Antibody Fv variants against the HigA antidote protein

The target was a bacterial addiction module antidote protein of the HigA family.

Target sequence: MRMHNPPHPGEIIREFCIAPLNLSVTEAADALGVTRKTLSTLLNGRSGISPEMALRLSKVFGRTPEGWLRLQLQFDLWKTQQSVDIRKLKRVEANV

Starting Fv, numbered sequentially along each chain: VH: QITLKESGPTLVKPTQTLTLTCTVSGFSVSEAVLHWIRQPPGKALEWLGVILRSDRPIYNAAFMSRLTITKDNSKNQVVLTMNNMDPVDTATYYCARAVGIRVGFGYWGQGTLVTVSS VL: DIQMTQSPSSLSASVGDRVTITCKASQDVFTDLAWYQQKPGKAPKLLIYDASKRYTGVPDRFSGSGYGTDFTFTISSLQPEDIATYFCQQKTFFPYTFGQGTKLEIK

All structures and binding effects described here were predicted by computation, not measured.

1. The first round combined heavy I101M in CDR-H3 with light D32W in CDR-L1, and predicted binding was reduced. In the starting design, heavy I101 sat against target F16, C17, R63 and W68, while light D32 formed a salt bridge with target R63. The variant could not be placed reliably on the target. Tryptophan cannot replace the charge of aspartate, and flexible methionine may have fitted less well than isoleucine, but the two effects were not separated. The starting design remained the baseline.

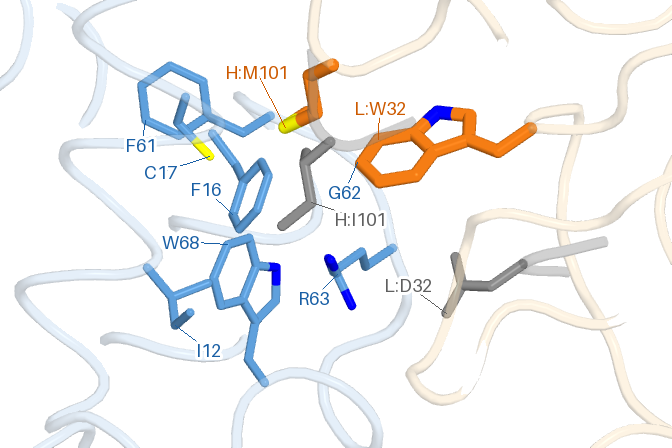
Heavy I101M and light D32W, with old side chains in gray, new ones in orange and target residues, including F16, C17, R63 and W68, in blue. In every panel, a dashed line is a polar contact in that particular model; the description keeps to bonds found in a majority of the models.

2. Heavy I58L, in CDR-H2, left predicted binding essentially unchanged. Isoleucine had touched target M3 and P7, whereas leucine reached only P7. The contact with M3 therefore seemed dispensable as long as a nonpolar side chain still covered the proline. The swap was not kept.

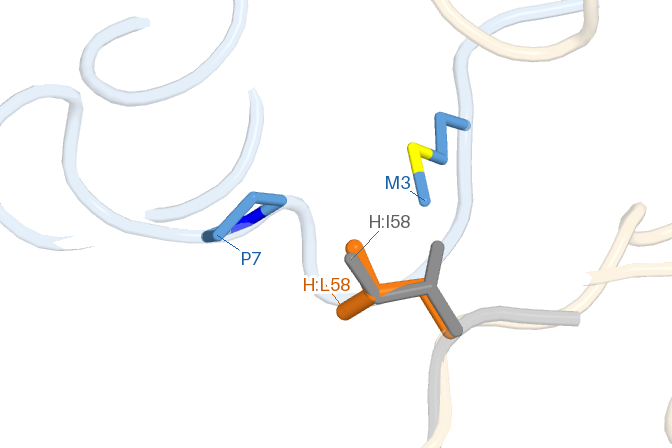
Heavy I58L beside target M3 and P7.

3. With heavy I58N, the Fv was less likely to bind, by the model. No reliable arrangement of the complex emerged, so the new contacts could not be read. Asparagine is close to leucine in size, which suggested that the trouble was a polar amide where isoleucine had met the nonpolar target M3 and P7. The baseline stood.

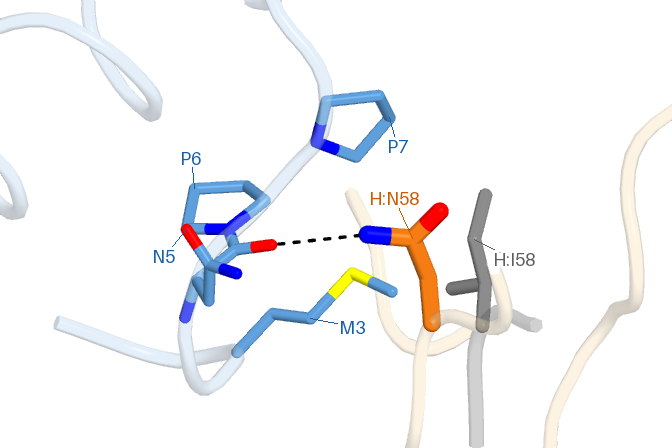
Heavy I58N with target M3, N5, P6 and P7.

4. Heavy I58V had a neutral predicted effect. Valine preserved the contacts with target M3 and P7 despite being a carbon smaller. Among these modestly sized side chains, hydrophobic character appeared to matter more than exact shape. The baseline kept its isoleucine.

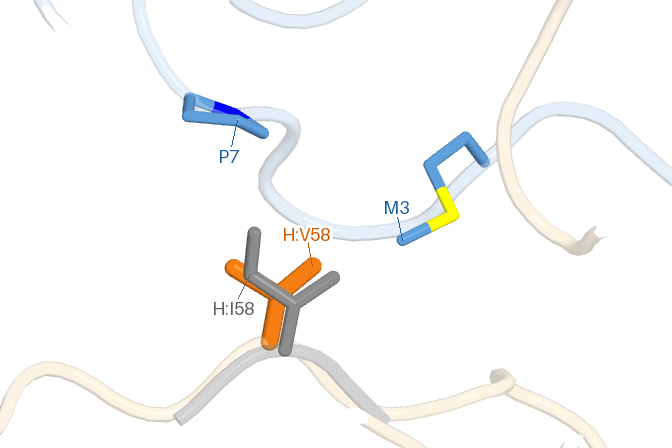
Heavy I58V next to target M3 and P7.

5. Light T92L, in CDR-L3, greatly improved predicted binding. Threonine had made a backbone hydrogen bond to target R63; leucine instead lay against target G67. A glycine leaves an open patch on the surface of a helix, and a larger nonpolar side chain plausibly covered it better. Contacts also shifted in CDR-H2. Heavy R53 gained a salt bridge to target E15, a hydrogen bond to its backbone and contact with target P20, while heavy R56 let go of target N5 and P7. This variant became the baseline.

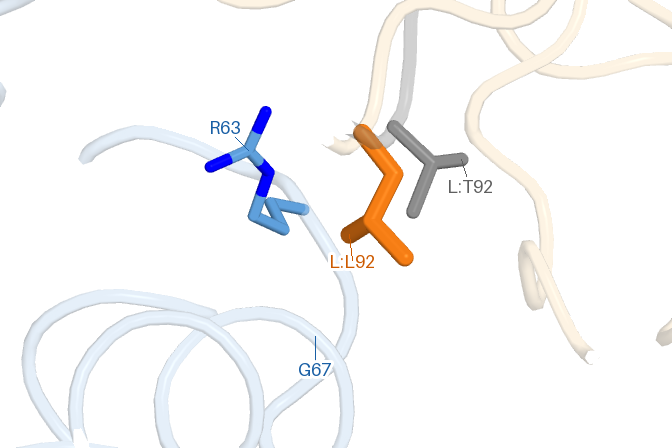
Light T92L with target R63 and G67.

6. Light F93Q, at the next position in CDR-L3, made no appreciable difference to predicted binding. The ring had spanned target R70, L71 and Q74, and glutamine retained only Q74. Light Q27 lost its hydrogen bond to target R70, and light D32 its close packing with target R63. Light L92, however, picked up a backbone hydrogen bond to target R63 and contact with R70, perhaps in compensation. The baseline did not change.

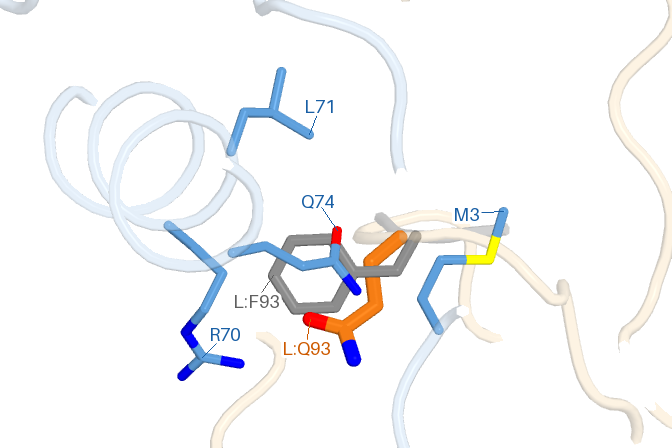
Light F93Q alongside target R70, L71 and Q74.

7. After heavy S54T, in CDR-H2, the Fv was about as likely to bind as before, by the model. Serine only grazed target E11 and E15 in this baseline, and threonine did the same, so the added methyl group apparently found little to do. Neighbouring heavy R53 lost its hydrogen bond to the backbone of target E15 and its contact with target P20, at no evident cost. Serine stayed.

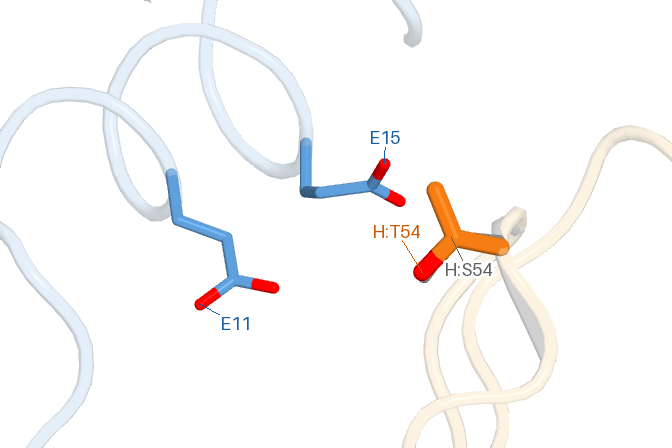
Heavy S54T near target E11 and E15.

8. Heavy R53K, also in CDR-H2, left predicted binding about the same. Arginine had touched target E15, A19 and P20 and formed a salt bridge with E15. Lysine kept only the hydrogen bond from its own backbone to target E15. The arginine side chain thus seemed to contribute less than its contacts implied, as often happens when charged groups compete with water. The swap was set aside.

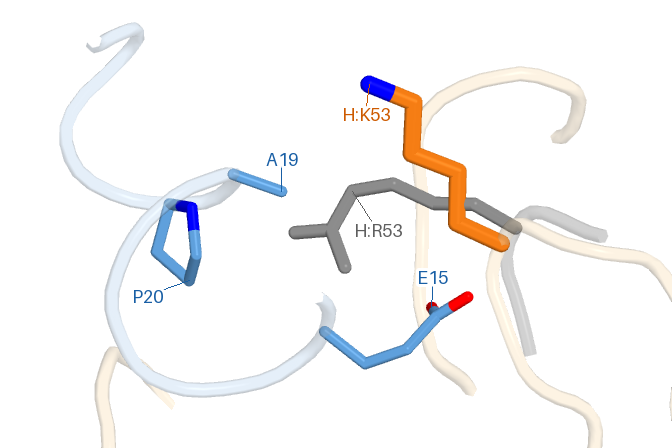
Heavy R53K with target E15, A19 and P20.

9. Heavy L52F, in the same loop, had a positive predicted effect. Phenylalanine met target E11, E15 and F16 just as leucine had, so new partners did not explain the gain. The broader ring may have covered this helical face more closely and suited the aromatic target F16. Elsewhere, light L92 gained a backbone hydrogen bond to target R63, and light F93 lost touch with target L71. The swap joined light T92L in the baseline.

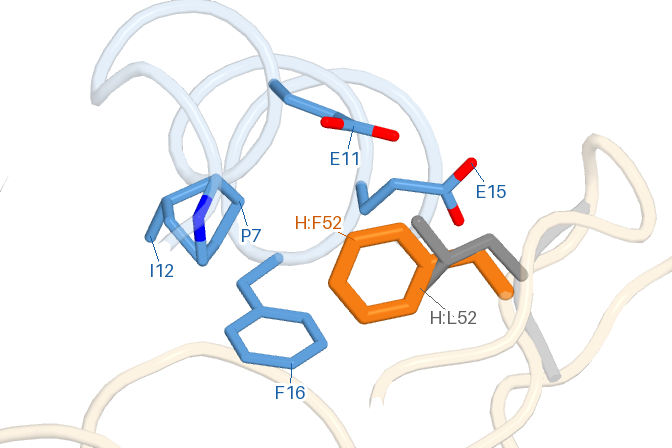
Heavy L52F among target P7, E11, I12, E15 and F16.

10. Light P95I, in CDR-L3, reduced predicted binding. Proline had only brushed target M3, and isoleucine made similarly marginal contact with target M1, M3 and Q74. The losses lay elsewhere, in the packing of light D32 against target R63 and of light L92 against target G67. Because proline restricts the backbone, its likely role was to hold the loop in a shape that positioned other residues. It was retained.

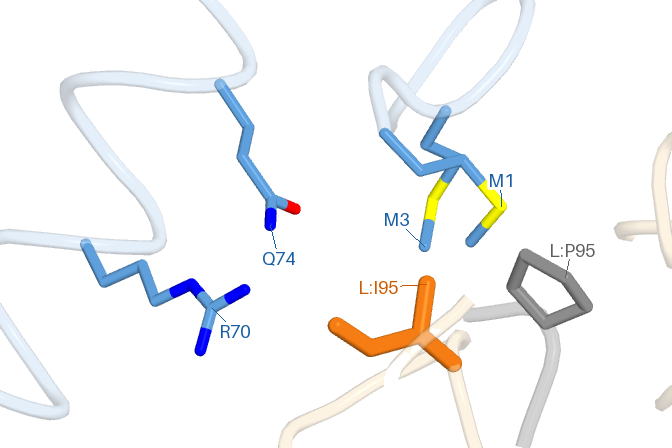
Light P95I with target M1, M3, R70 and Q74.

11. The paired swap light Y55F/F93Q came out level with the baseline in predicted binding. Light position 55, in CDR-L2, had no persistent contact with the target, with or without its hydroxyl. Light Q93 kept the contact with target Q74 but gave up R70, and the hydrogen bond from light Q27 to target R70 disappeared again. Neither swap was taken up in this round.

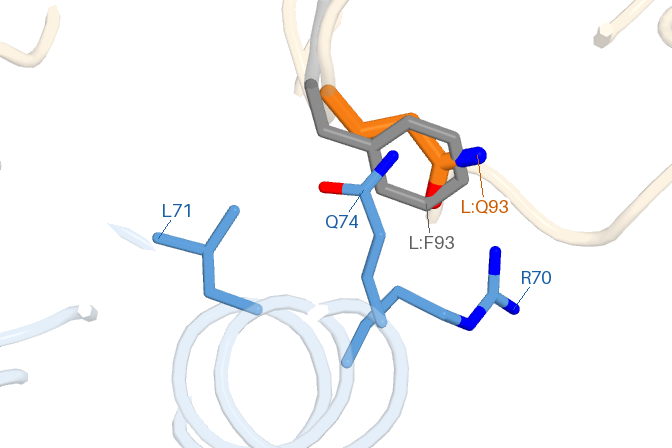
Light F93Q facing target R70, L71 and Q74.

12. Light F93Q alone, on that same baseline, also left predicted binding unchanged. Where phenylalanine had rested against target R70 and Q74, glutamine now hydrogen-bonded to R70 and still touched Q74. Light Q27 lost its bond to target R70, and light P95 gained contact with target M3. The position evidently tolerated either an aromatic or a polar residue, and comparison with round 11 suggested that light Y55F had done little. The baseline stayed as it was.

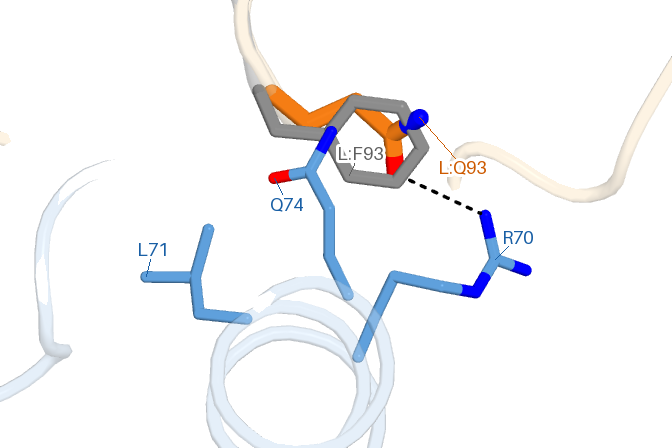
Light F93Q with target R70, L71 and Q74.

13. Heavy F52I/I58V, both in CDR-H2, made the Fv far less likely to bind, by the model. Heavy I52 still touched target E11 and E15 but no longer reached F16, while heavy V58 kept the contact with target P7. Backbone hydrogen bonds from heavy S54 to target E15 and from light L92 to target R63 were lost, although light F93 regained target L71. Since heavy I58V had been neutral on an earlier baseline, suspicion fell mainly on heavy F52I, whose shorter, beta-branched side chain seemed to lack the necessary reach. Both swaps were dropped.

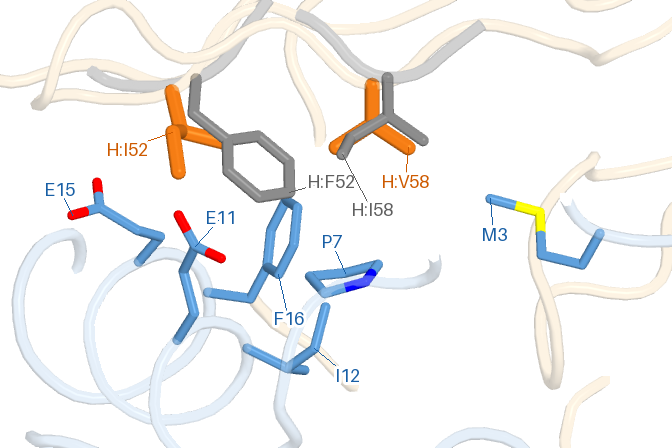
Heavy F52I/I58V with target M3, P7, E11, I12, E15 and F16.

14. Heavy I58F/R102T was superior to the baseline by the computed score. Heavy F58 covered target P6 as well as P7, and aromatic rings generally stack well against prolines. In CDR-H3, heavy T102 touched target G62 as arginine had. Heavy A61, in the framework, gained contact with target M1, as did light P95 with target M3, while heavy R56 lost its packing against target E11. The wider proline contact offered a plausible explanation, but neither swap was tested alone. Both entered the baseline.

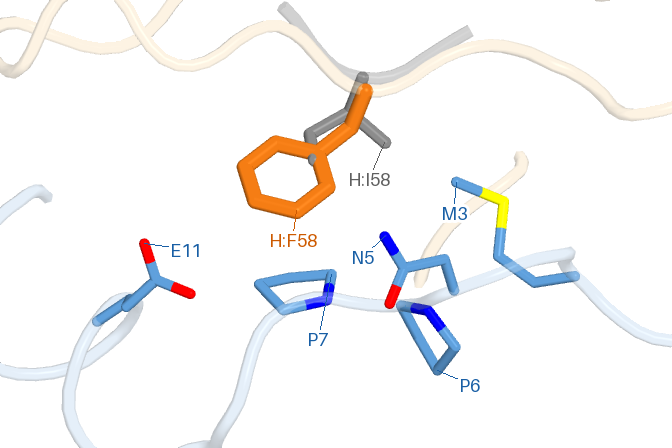
Heavy I58F beside target M3, N5, P6, P7 and E11.

15. For heavy F58N, the predicted effect was negative. Asparagine exchanged the ring's contacts with target P6 and P7 for hydrogen bonds to target H4 and the backbone of N5. The hold on the target's N-terminus also loosened, as heavy A61 and light D1 released target M1 and light F94 left target M3. In keeping with round 3, a polar amide seemed a poor substitute for nonpolar surface here, even when it found hydrogen-bond partners. Phenylalanine stayed.

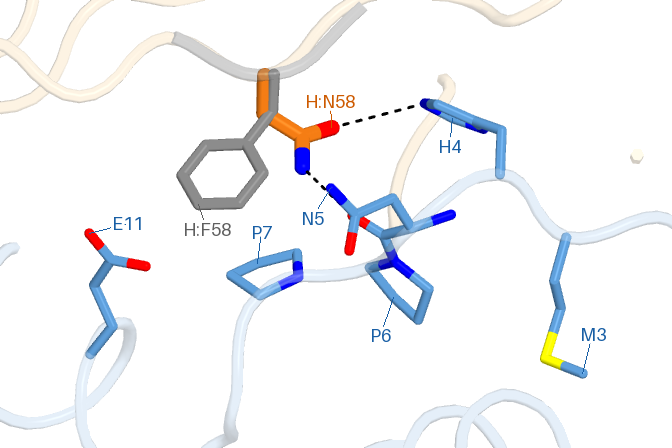
Heavy F58N along target M3, H4, N5, P6 and P7.

16. Light L92W/F94Y, both in CDR-L3, sharply reduced predicted binding. Tryptophan preserved leucine's contacts with target R63, G67 and R70 and added E66. Tyrosine kept only target M3, losing phenylalanine's contacts with target P7 and F16 and its backbone hydrogen bond to target Q74. Light F30 also came away from target G67 and R70, and heavy A61 from target M1. The indole may have crowded light F30, or the hydroxyl may have been unwelcome in a nonpolar site; this round could not distinguish the two. Neither swap was kept.

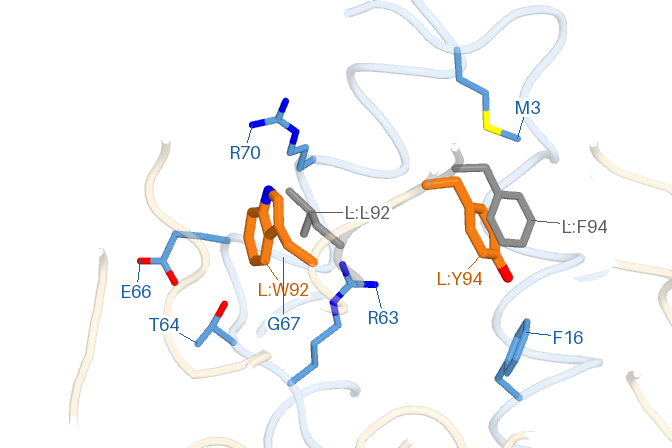
Light L92W/F94Y with target M3, F16, R63, E66, G67 and R70.

17. Heavy A98L/F105I together with light K53S/F93Q improved predicted binding. In CDR-H3, heavy L98 reached target F16, where alanine had made no lasting contact. Heavy V33 lost its own contact with target F16, and heavy I101 gained target F61. Heavy position 105 in CDR-H3 and light position 53 in CDR-L2 had no consistent target partner before or after. Light Q93 kept target Q74, while both it and light Q27 lost target R70. Light F93Q had been neutral earlier, and better filling around target F16 was a reasonable reading, but indirect effects of the other swaps could not be excluded. All four passed into the baseline.

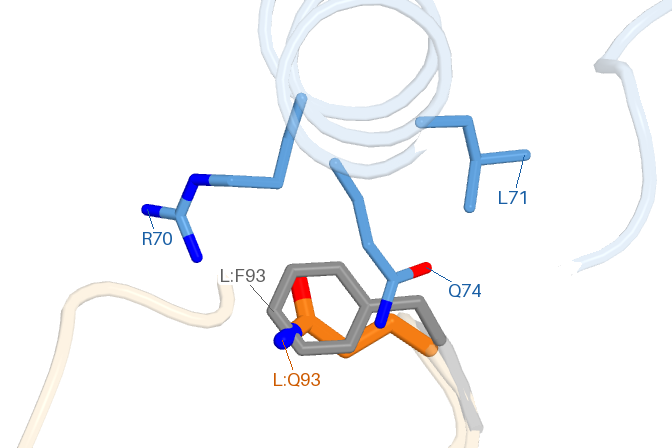
Light F93Q next to target R70, L71 and Q74.

18. Heavy F52W/V99L/G100Y with light D28W was inferior by the computed score. Heavy W52 retained phenylalanine's contacts, by now target P7, E11, I12, E15 and F16, and added a hydrogen bond to E11. In CDR-H3, heavy G100 had only skimmed target F16 and P20, whereas tyrosine lay against target F16, C17, P20, L21 and F61 and hydrogen-bonded to the F61 backbone. Heavy position 99 stayed at the edge of target P20, and light position 28, in CDR-L1, kept its backbone bond to target R70. Elsewhere, heavy F58 gained target M3 and heavy T102 gained target G62, while heavy S54, A61 and I101 lost their links to target E15, M1 and F61, respectively. These contacts did not explain the decline; crowding or the loss of glycine's backbone freedom might have. None of the swaps was kept.

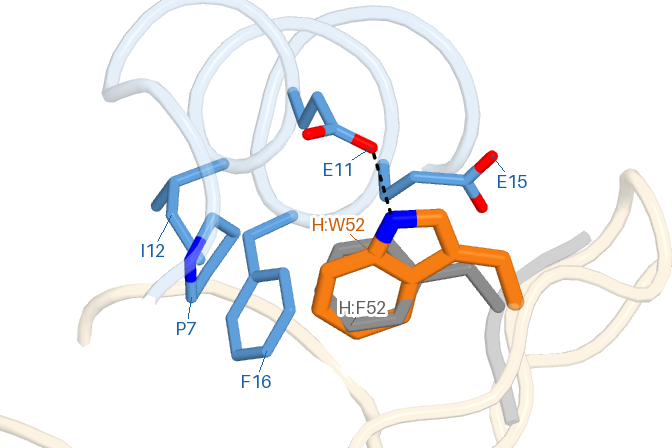
Heavy F52W among target P7, E11, I12, E15 and F16.

The best design in the series was that of round 17, which carried heavy L52F/I58F/A98L/R102T/F105I and light K53S/T92L/F93Q. Its predicted binding was greatly improved over the start, and its interface was modelled with confidence.

Final Fv: VH: QITLKESGPTLVKPTQTLTLTCTVSGFSVSEAVLHWIRQPPGKALEWLGVIFRSDRPFYNAAFMSRLTITKDNSKNQVVLTMNNMDPVDTATYYCARLVGITVGIGYWGQGTLVTVSS VL: DIQMTQSPSSLSASVGDRVTITCKASQDVFTDLAWYQQKPGKAPKLLIYDASSRYTGVPDRFSGSGYGTDFTFTISSLQPEDIATYFCQQKLQFPYTFGQGTKLEIK

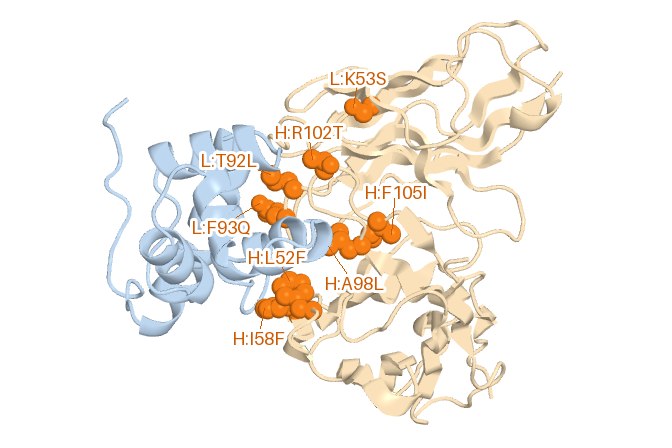
The whole final complex, with the target in pale blue, the Fv in pale orange and the side chains that differ from the start as orange spheres.

Against this target, the predictions favored well-fitted nonpolar side chains in three places. Leucine at light 92 covered the helix at target G67 and R70, and phenylalanine at heavy 52 covered the helical face from target E11 to F16; each was supported by a single swap. Heavy 58 called for a hydrophobic residue over target P7, with phenylalanine also reaching P6, although its advantage over isoleucine was seen only alongside heavy R102T. Heavy L98, heavy I101 and light F94 completed the nonpolar surroundings of target F16, and the acidic light D32 paired with target R63, but the evidence for these came from combined swaps. Proline was preferred to isoleucine at light 95, probably for loop shape, whereas heavy 53 and 54 and light 55 and 93 tolerated the alternatives tried.

The predictions argued against asparagine at heavy 58 and, less directly, isoleucine at heavy 52. They also disfavored every combination that introduced tryptophan or tyrosine, even where those rings added contacts. On the whole, they favored a close hydrophobic fit over sheer bulk or extra hydrogen bonds.